# Minibinder mutants against a Kutzneria DUF3224 protein

The target is a DUF3224 domain-containing protein from Kutzneria.

Target sequence: MSTFRYTRWDEKTVAEAEGGPKVAHADVDFVYEGPLTGESRAQLLLHYRPDGTGTFVGYELLTGSFDGEPGSFVLAHNGTFDADGIESTFEIRSGTEVRGAGGYKSGPSQEVPYTITSR

Starting binder: SERERELIMMKLIIKKLRRYYPEAEFIIEDDGLYVIFEDGQEVFLPREDFKVFGAWFYVMNTIAEARR

Here is the predicted structure of the unmutated complex.
Amino acid sequence: MSTFRYTRWDEKTVAEAEGGPKVAHADVDFVYEGPLTGESRAQLLLHYRPDGTGTFVGYELLTGSFDGEPGSFVLAHNGTFDADGIESTFEIRSGTEVRGAGGYKSGPSQEVPYTITSR
Amino acid sequence: SERERELIMMKLIIKKLRRYYPEAEFIIEDDGLYVIFEDGQEVFLPREDFKVFGAWFYVMNTIAEARR
């Protein structure tokens, strides 16, 4: 099963305008199962529009394995959140190389399914 | 304001929840969100849970767990 879940979510406002946009920083722990396996910590920068929708970018450091290869992997995220939920695409990096790409769309479960879209 | 942003987040998450639970009733109160299912089960989510982006994961999971 290719899933992840968060185990800790710390978020702070970085800057905001009254009635306008907000920028926030989230420091988040995840646990992965599947082709990505292990534990990670991510730093996300969030842009909230006044209507509550938004976008995010960030880096996530996974310690564990990718397709059975043990190591440390960076997931470089680009995502959105709106009334349909959260989605992200990410690039998987190790050392100086891109090792793959993937993505997810949030659903009704704590365990969020993800896919690997390129290797 | 923070309370206004919380309300906006509640409304967005309710919109997604209606997709999965079309028969449920969603009641916004000062202390949070009450979700009432057709069998009478009630799930309560405190207002502060809607302060952060993580609410999209937490709220969805809380309701899914209650409905297993």

Every structure and outcome here is predicted by a model, not measured.

## Helix 3 and the target's aromatic patch

Y20V/G54L changes binder Y20, which rests on target P108, and binder G54, which grazes target Y6, W9 and E11. If we introduce the pair, we see far looser predicted binding. No reliable pose emerges, so contacts cannot explain the loss. The start remains the running best.

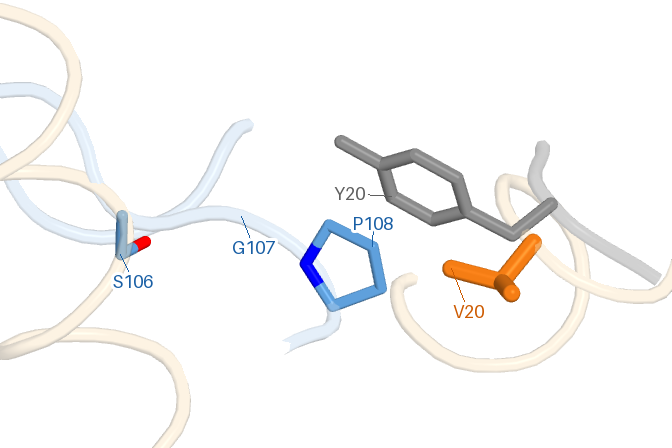
Y20V overlaid on the earlier pose near target S106, G107 and P108, with the old side chain gray, the new orange and target residues blue. The close-ups each come from a single predicted structure, whose polar contacts are dashed; some don't hold up in repeat predictions, and the text doesn't count them.

V52D/W56Y replaces binder V52, against target W9 and E11, and binder W56, against target D82, A83, G85 and I86. Checked in silico, it looks like an upgrade and becomes the running best. Binder Y56 reaches target F81 and hydrogen-bonds to the target D82 backbone. That may outweigh placing binder D52 beside the like-charged target E11, though neither replacement is tested alone.

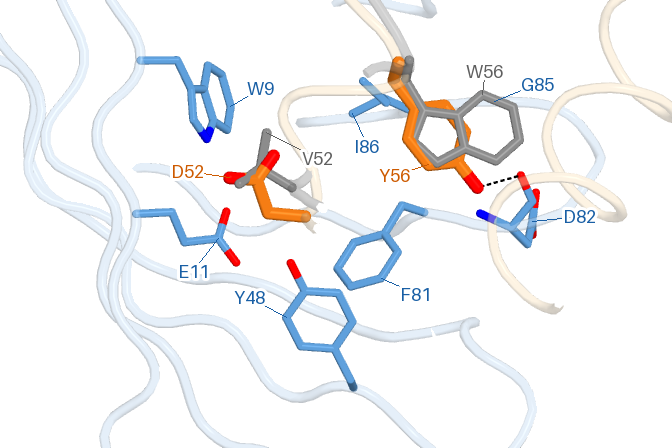
V52D/W56Y with target W9, E11, F81, D82 and I86.

K15M/F53E changes binder K15, touching target A83, and binder F53, nestled among target W9, L46, F56, F81 and I86. This mutant's predicted grip is far looser than before. It has no dependable pose, plausibly because a carboxylate is costly to bury in a hydrophobic pocket.

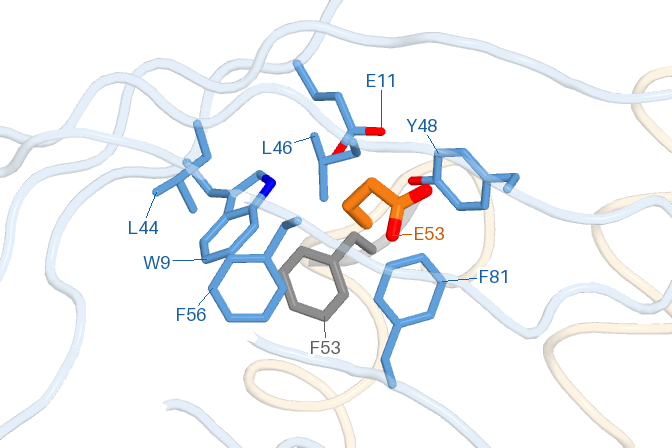
F53E overlaid on the earlier pose among target W9, L46, F56 and F81.

G54H/Y56Q replaces binder G54, just brushing target W9 and E11, and binder Y56, lying on target F81, D82, G85 and I86. With both introduced, computed affinity falls. Binder H54 meets target Y6 and W9, while binder Q56 keeps the backbone hydrogen bond but packs only against target I86. Lost ring packing or crowding at binder position 54 could be responsible.

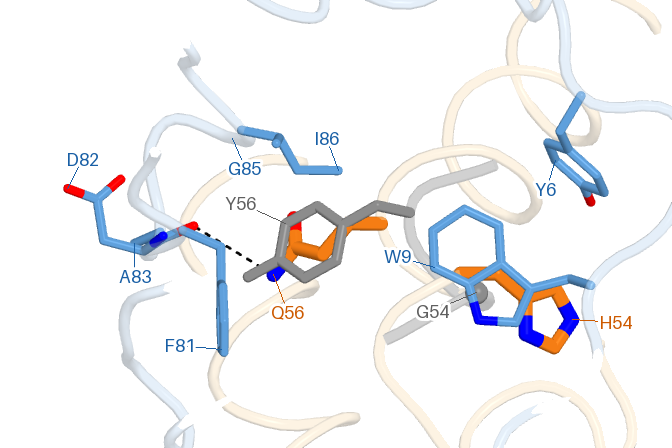
G54H/Y56Q with target Y6, W9, F81, D82 and I86.

I8Y/Y58V changes binder I8, against target D51, and binder Y58, against target Y6 and W9. Note on this pair: it greatly weakens predicted affinity. The binder cannot be placed with confidence, so extra bulk on helix 1 and lost aromatic packing on helix 3 remain guesses at the cause.

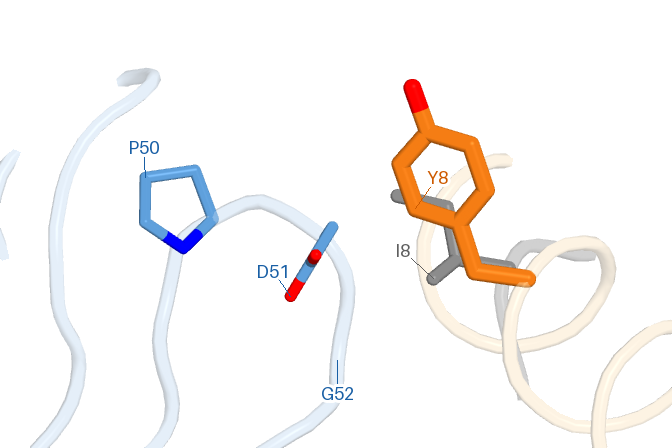
I8Y beside target P50, D51 and G52.

R19K/F53M replaces binder R19, salt-bridged to target D84, and binder F53, in the pocket of target W9, L46, F56, F81 and I86. Today's predicted call: it greatly enhances binding, and both replacements join the running best. Binder K19 retains the salt bridge, and binder M53 keeps the same pocket partners and backbone hydrogen bonds to target E11 and Y48. Flexible methionine may fit better than a rigid ring, but the similar contacts do not settle which replacement helps.

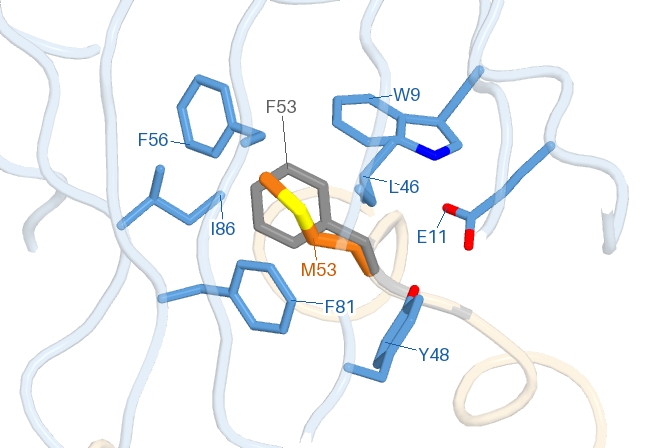
F53M among target W9, L46, Y48, F56, F81 and I86.

## Helix 1 and the target's loops

L12Y/Y56I changes binder L12, against target G52, T53 and A83, and binder Y56, which covers target F81, G85 and I86 and bonds to the target D82 backbone. If we make both replacements, modelled binding is much looser. No trustworthy pose results. Tyrosine may be too large for the leucine's site, and isoleucine cannot supply a side-chain hydrogen bond.

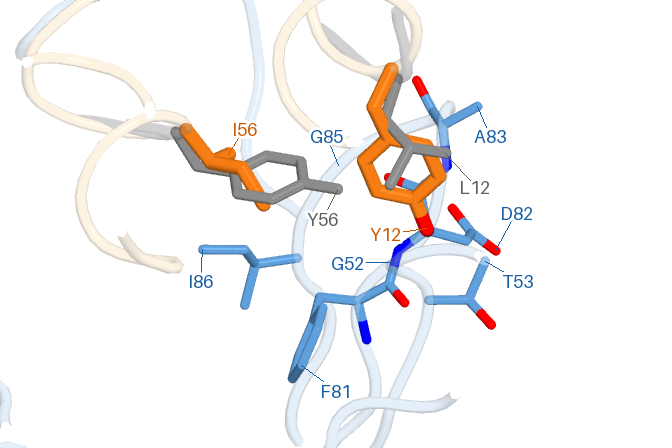
L12Y/Y56I with target G52, T53, F81, D82 and A83.

K16L/N61E replaces binder K16, which lies on target D84 and G85 and hydrogen-bonds to target A83, S106 and G107, and binder N61, touching target Q110. Checked in silico, this looks like an upgrade, and it becomes the running best. Binder L16 covers target A83, D84 and G85, binder E61 hydrogen-bonds to target Y6, and binder Y20 gains a bond to the target S106 backbone. Nonpolar packing on the loop, the new bonds, or both may contribute.

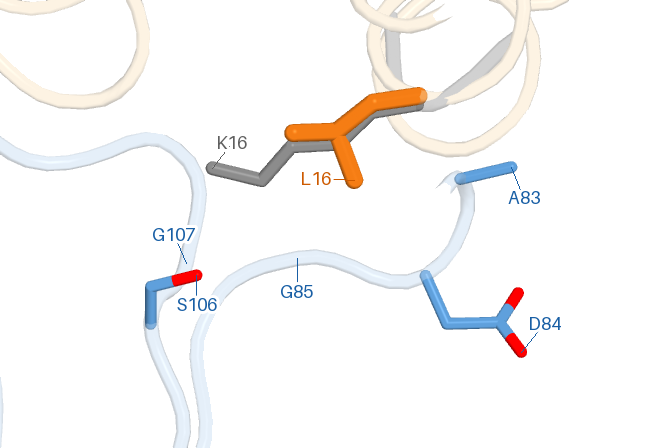
K16L with target A83, D84, G85, S106 and G107.

Y58R/M60W changes binder Y58, on target Y6 and W9, and binder M60, on target P108. The mutant's predicted grip is about as tight as before, so the running best stands. Binder R58 hardly reaches the aromatic pair, while binder W60 spreads over target G107, P108 and S109. The loss and gain may cancel.

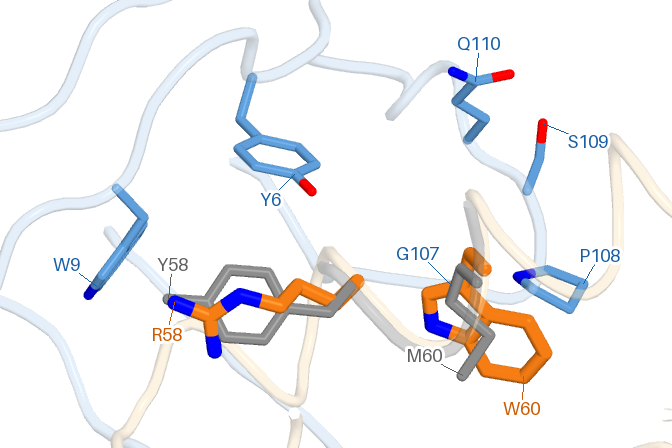
Y58R/M60W with target Y6, W9, G107, P108 and S109.

R5N/E61L replaces binder R5, salt-bridged to target E16 and bonded to the target A17 and G20 backbones, and binder E61, bonded to target Y6. With these introduced, predicted affinity holds steady. Binder N5 only skims target K22, and binder L61 still lies against target Y6 and Q110. The lost polar links may be worth little, or be offset by removing a positive charge near target K22.

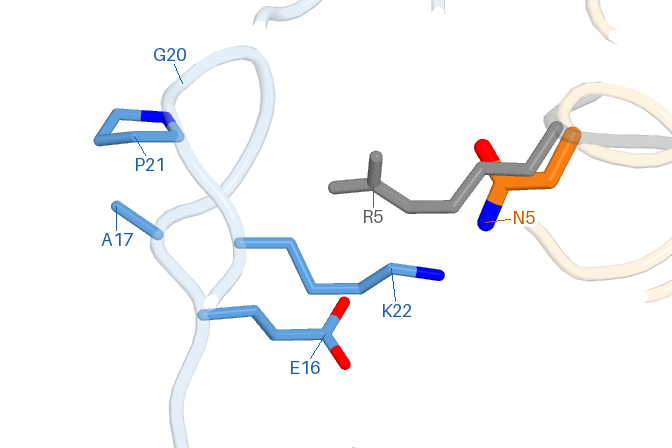
R5N with target E16, A17, G20 and K22.

## The hydrophobic core and its rim

Y56R/F57W changes binder Y56, on target F81, G85 and I86, and binder F57, among target F4, Y6, W9, F30 and I86. Note on this mutant: computed affinity weakens sharply. Binder R56 keeps the bond to the target D82 backbone but leaves target G85, and binder W57 loses target F30. The larger side chains may seat poorly, although these modest contact changes hardly explain so large a drop.

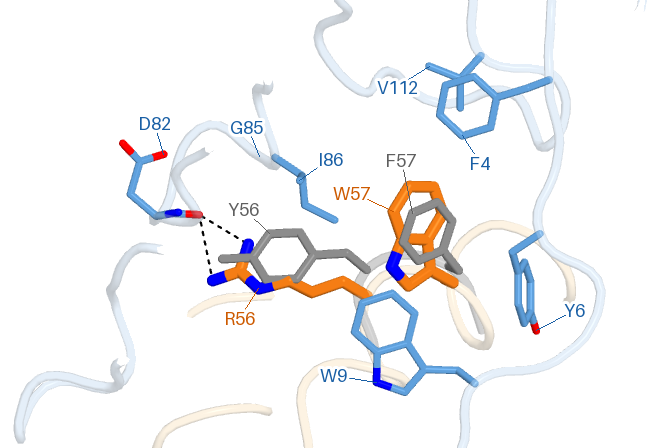
Y56R/F57W with target F4, Y6, W9, D82 and I86.

Y20F/E61L removes the hydrogen-bonding groups that link binder Y20 to the target S106 backbone and binder E61 to target Y6. The predicted call: essentially no effect on binding. Binder F20 still covers target G107 and P108, and binder L61 still meets target Y6 and Q110, suggesting that packing suffices at both sites.

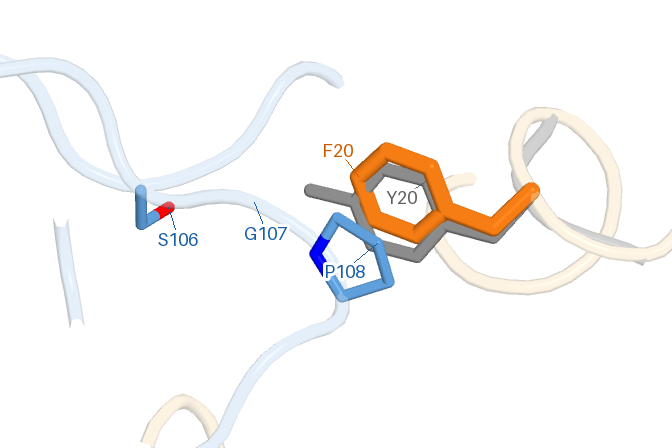
Y20F beside target S106, G107 and P108.

K19Y/R68P replaces binder K19, salt-bridged to target D84, and binder R68, which has no lasting target contact. If we introduce both, we see steady predicted binding. Neither new residue engages the target consistently, so the salt bridge appears dispensable.

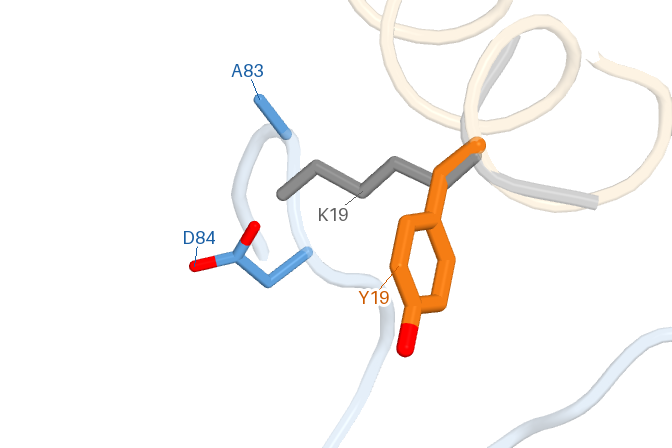
K19Y near target A83 and D84.

R47A/E61D changes binder R47, on helix 2 without a stable target partner, and binder E61, against target Y6 and Q110. Checked in silico, it looks like a wash. Binder A47 is likewise unengaged, and binder D61 hydrogen-bonds to target Q110 instead of Y6. This edge seems indifferent to which bond forms.

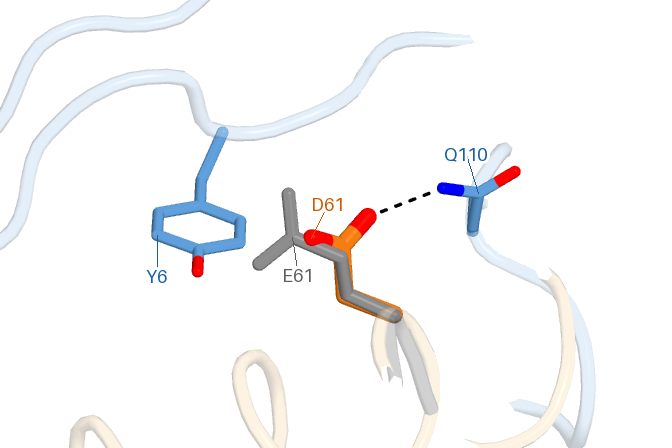
E61D with target Y6 and Q110.

K51Q/M60V replaces binder K51, in glancing contact with target K22, and binder M60, on target P108. The modelled grip is no tighter or looser to speak of. Binder Q51 stays marginal, while binder V60 touches target P108, S109 and Q110. This loop apparently accepts nonpolar partners of quite different sizes.

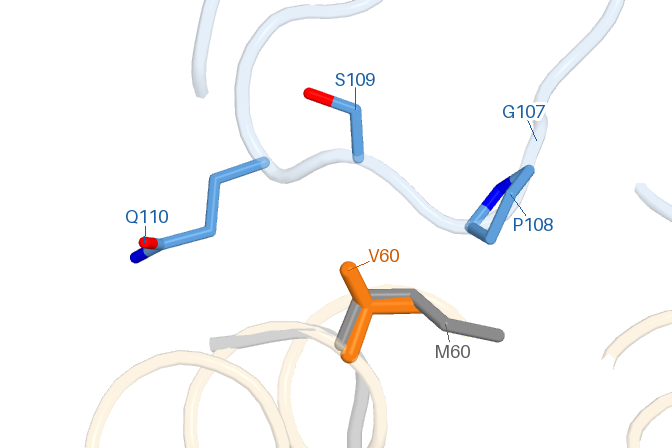
M60V beside target G107, P108, S109 and Q110.

L12M/F57N changes binder L12, on target G52, T53 and A83, and binder F57, enclosed by target F4, Y6, W9, F30 and I86. With the pair introduced, predicted affinity falls steeply. Binder M12 keeps its partners and adds target D82, but binder N57 retains only target Y6, and binder Y58 lets go of target Y6 and W9. An underfilled aromatic pocket is the likelier cause.

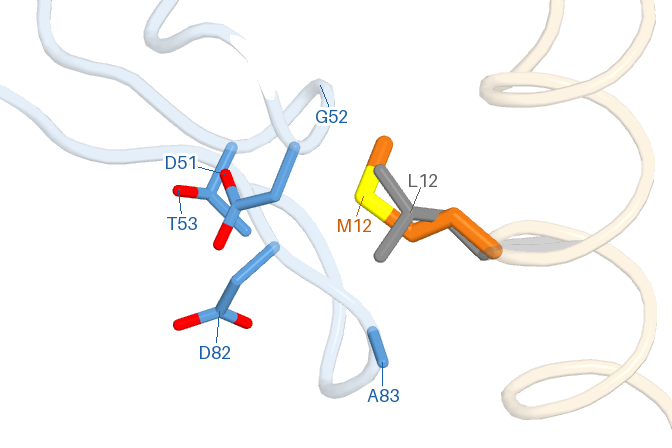
L12M with target G52, T53, D82 and A83.

G54Y/E65H replaces binder G54, lightly touching target W9 and E11, and binder E65, scarcely reaching target Q110. Note on these two: they severely weaken predicted affinity. Binder H65 remains peripheral, while binder Y54 presses on target Y6 and W9 and hydrogen-bonds to the former. However, binder M53 loses its backbone bond to target E11, and binder F57 loses target F30. Bulk at binder position 54 may wedge helix 3 out of place, which would also fit the leucine and histidine mutants.

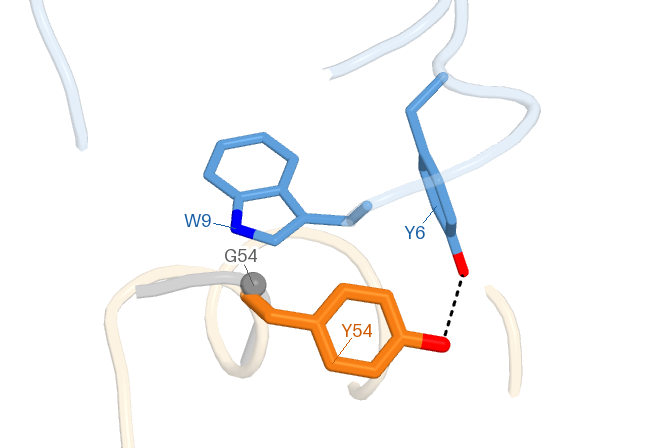
G54Y beside target Y6 and W9.

## The whole interface

The best design carries K16L/R19K/V52D/F53M/W56Y/N61E. It is predicted to bind far better than the start, with a confidently modelled interface.

Final binder: SERERELIMMKLIIKLLRKYYPEAEFIIEDDGLYVIFEDGQEVFLPREDFKDMGAYFYVMETIAEARR

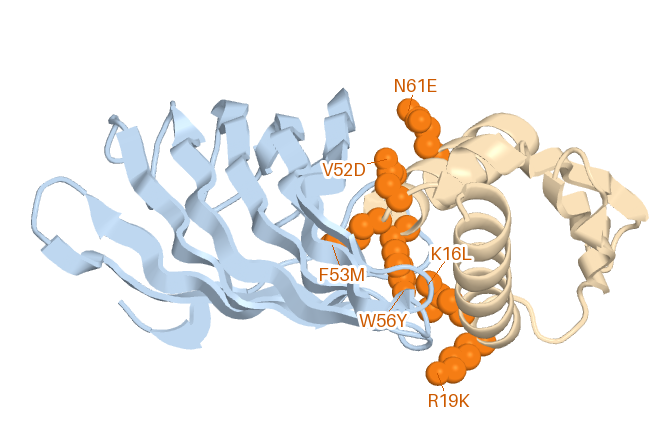
The final complex, with the target pale blue, the binder pale orange and side chains that differ from the start as orange spheres.

Because replacements come in pairs, each position's preference is an inference. The predictions favor a closely seated binder helix 3, with M53 in the target's hydrophobic pocket, F57 in the neighboring aromatic one, and a small G54 leaving room for both. Binder Y56 suits its site by combining ring packing with a hydrogen bond to the target D82 backbone, a bond that does not appear sufficient by itself.

On binder helix 1, they favor medium-sized nonpolar side chains at positions 8, 12 and 16, and an aromatic ring at 20 over target P108. Binder positions 5, 19, 60 and 61 tolerate varied chemistry, and individual polar links at the rim seem to add little.

The predictions argue against charge at binder position 53, bulk at 54, and swapping Y56 for a nonaromatic residue. They also disfavor trading binder F57 for either a small polar side chain or a larger ring.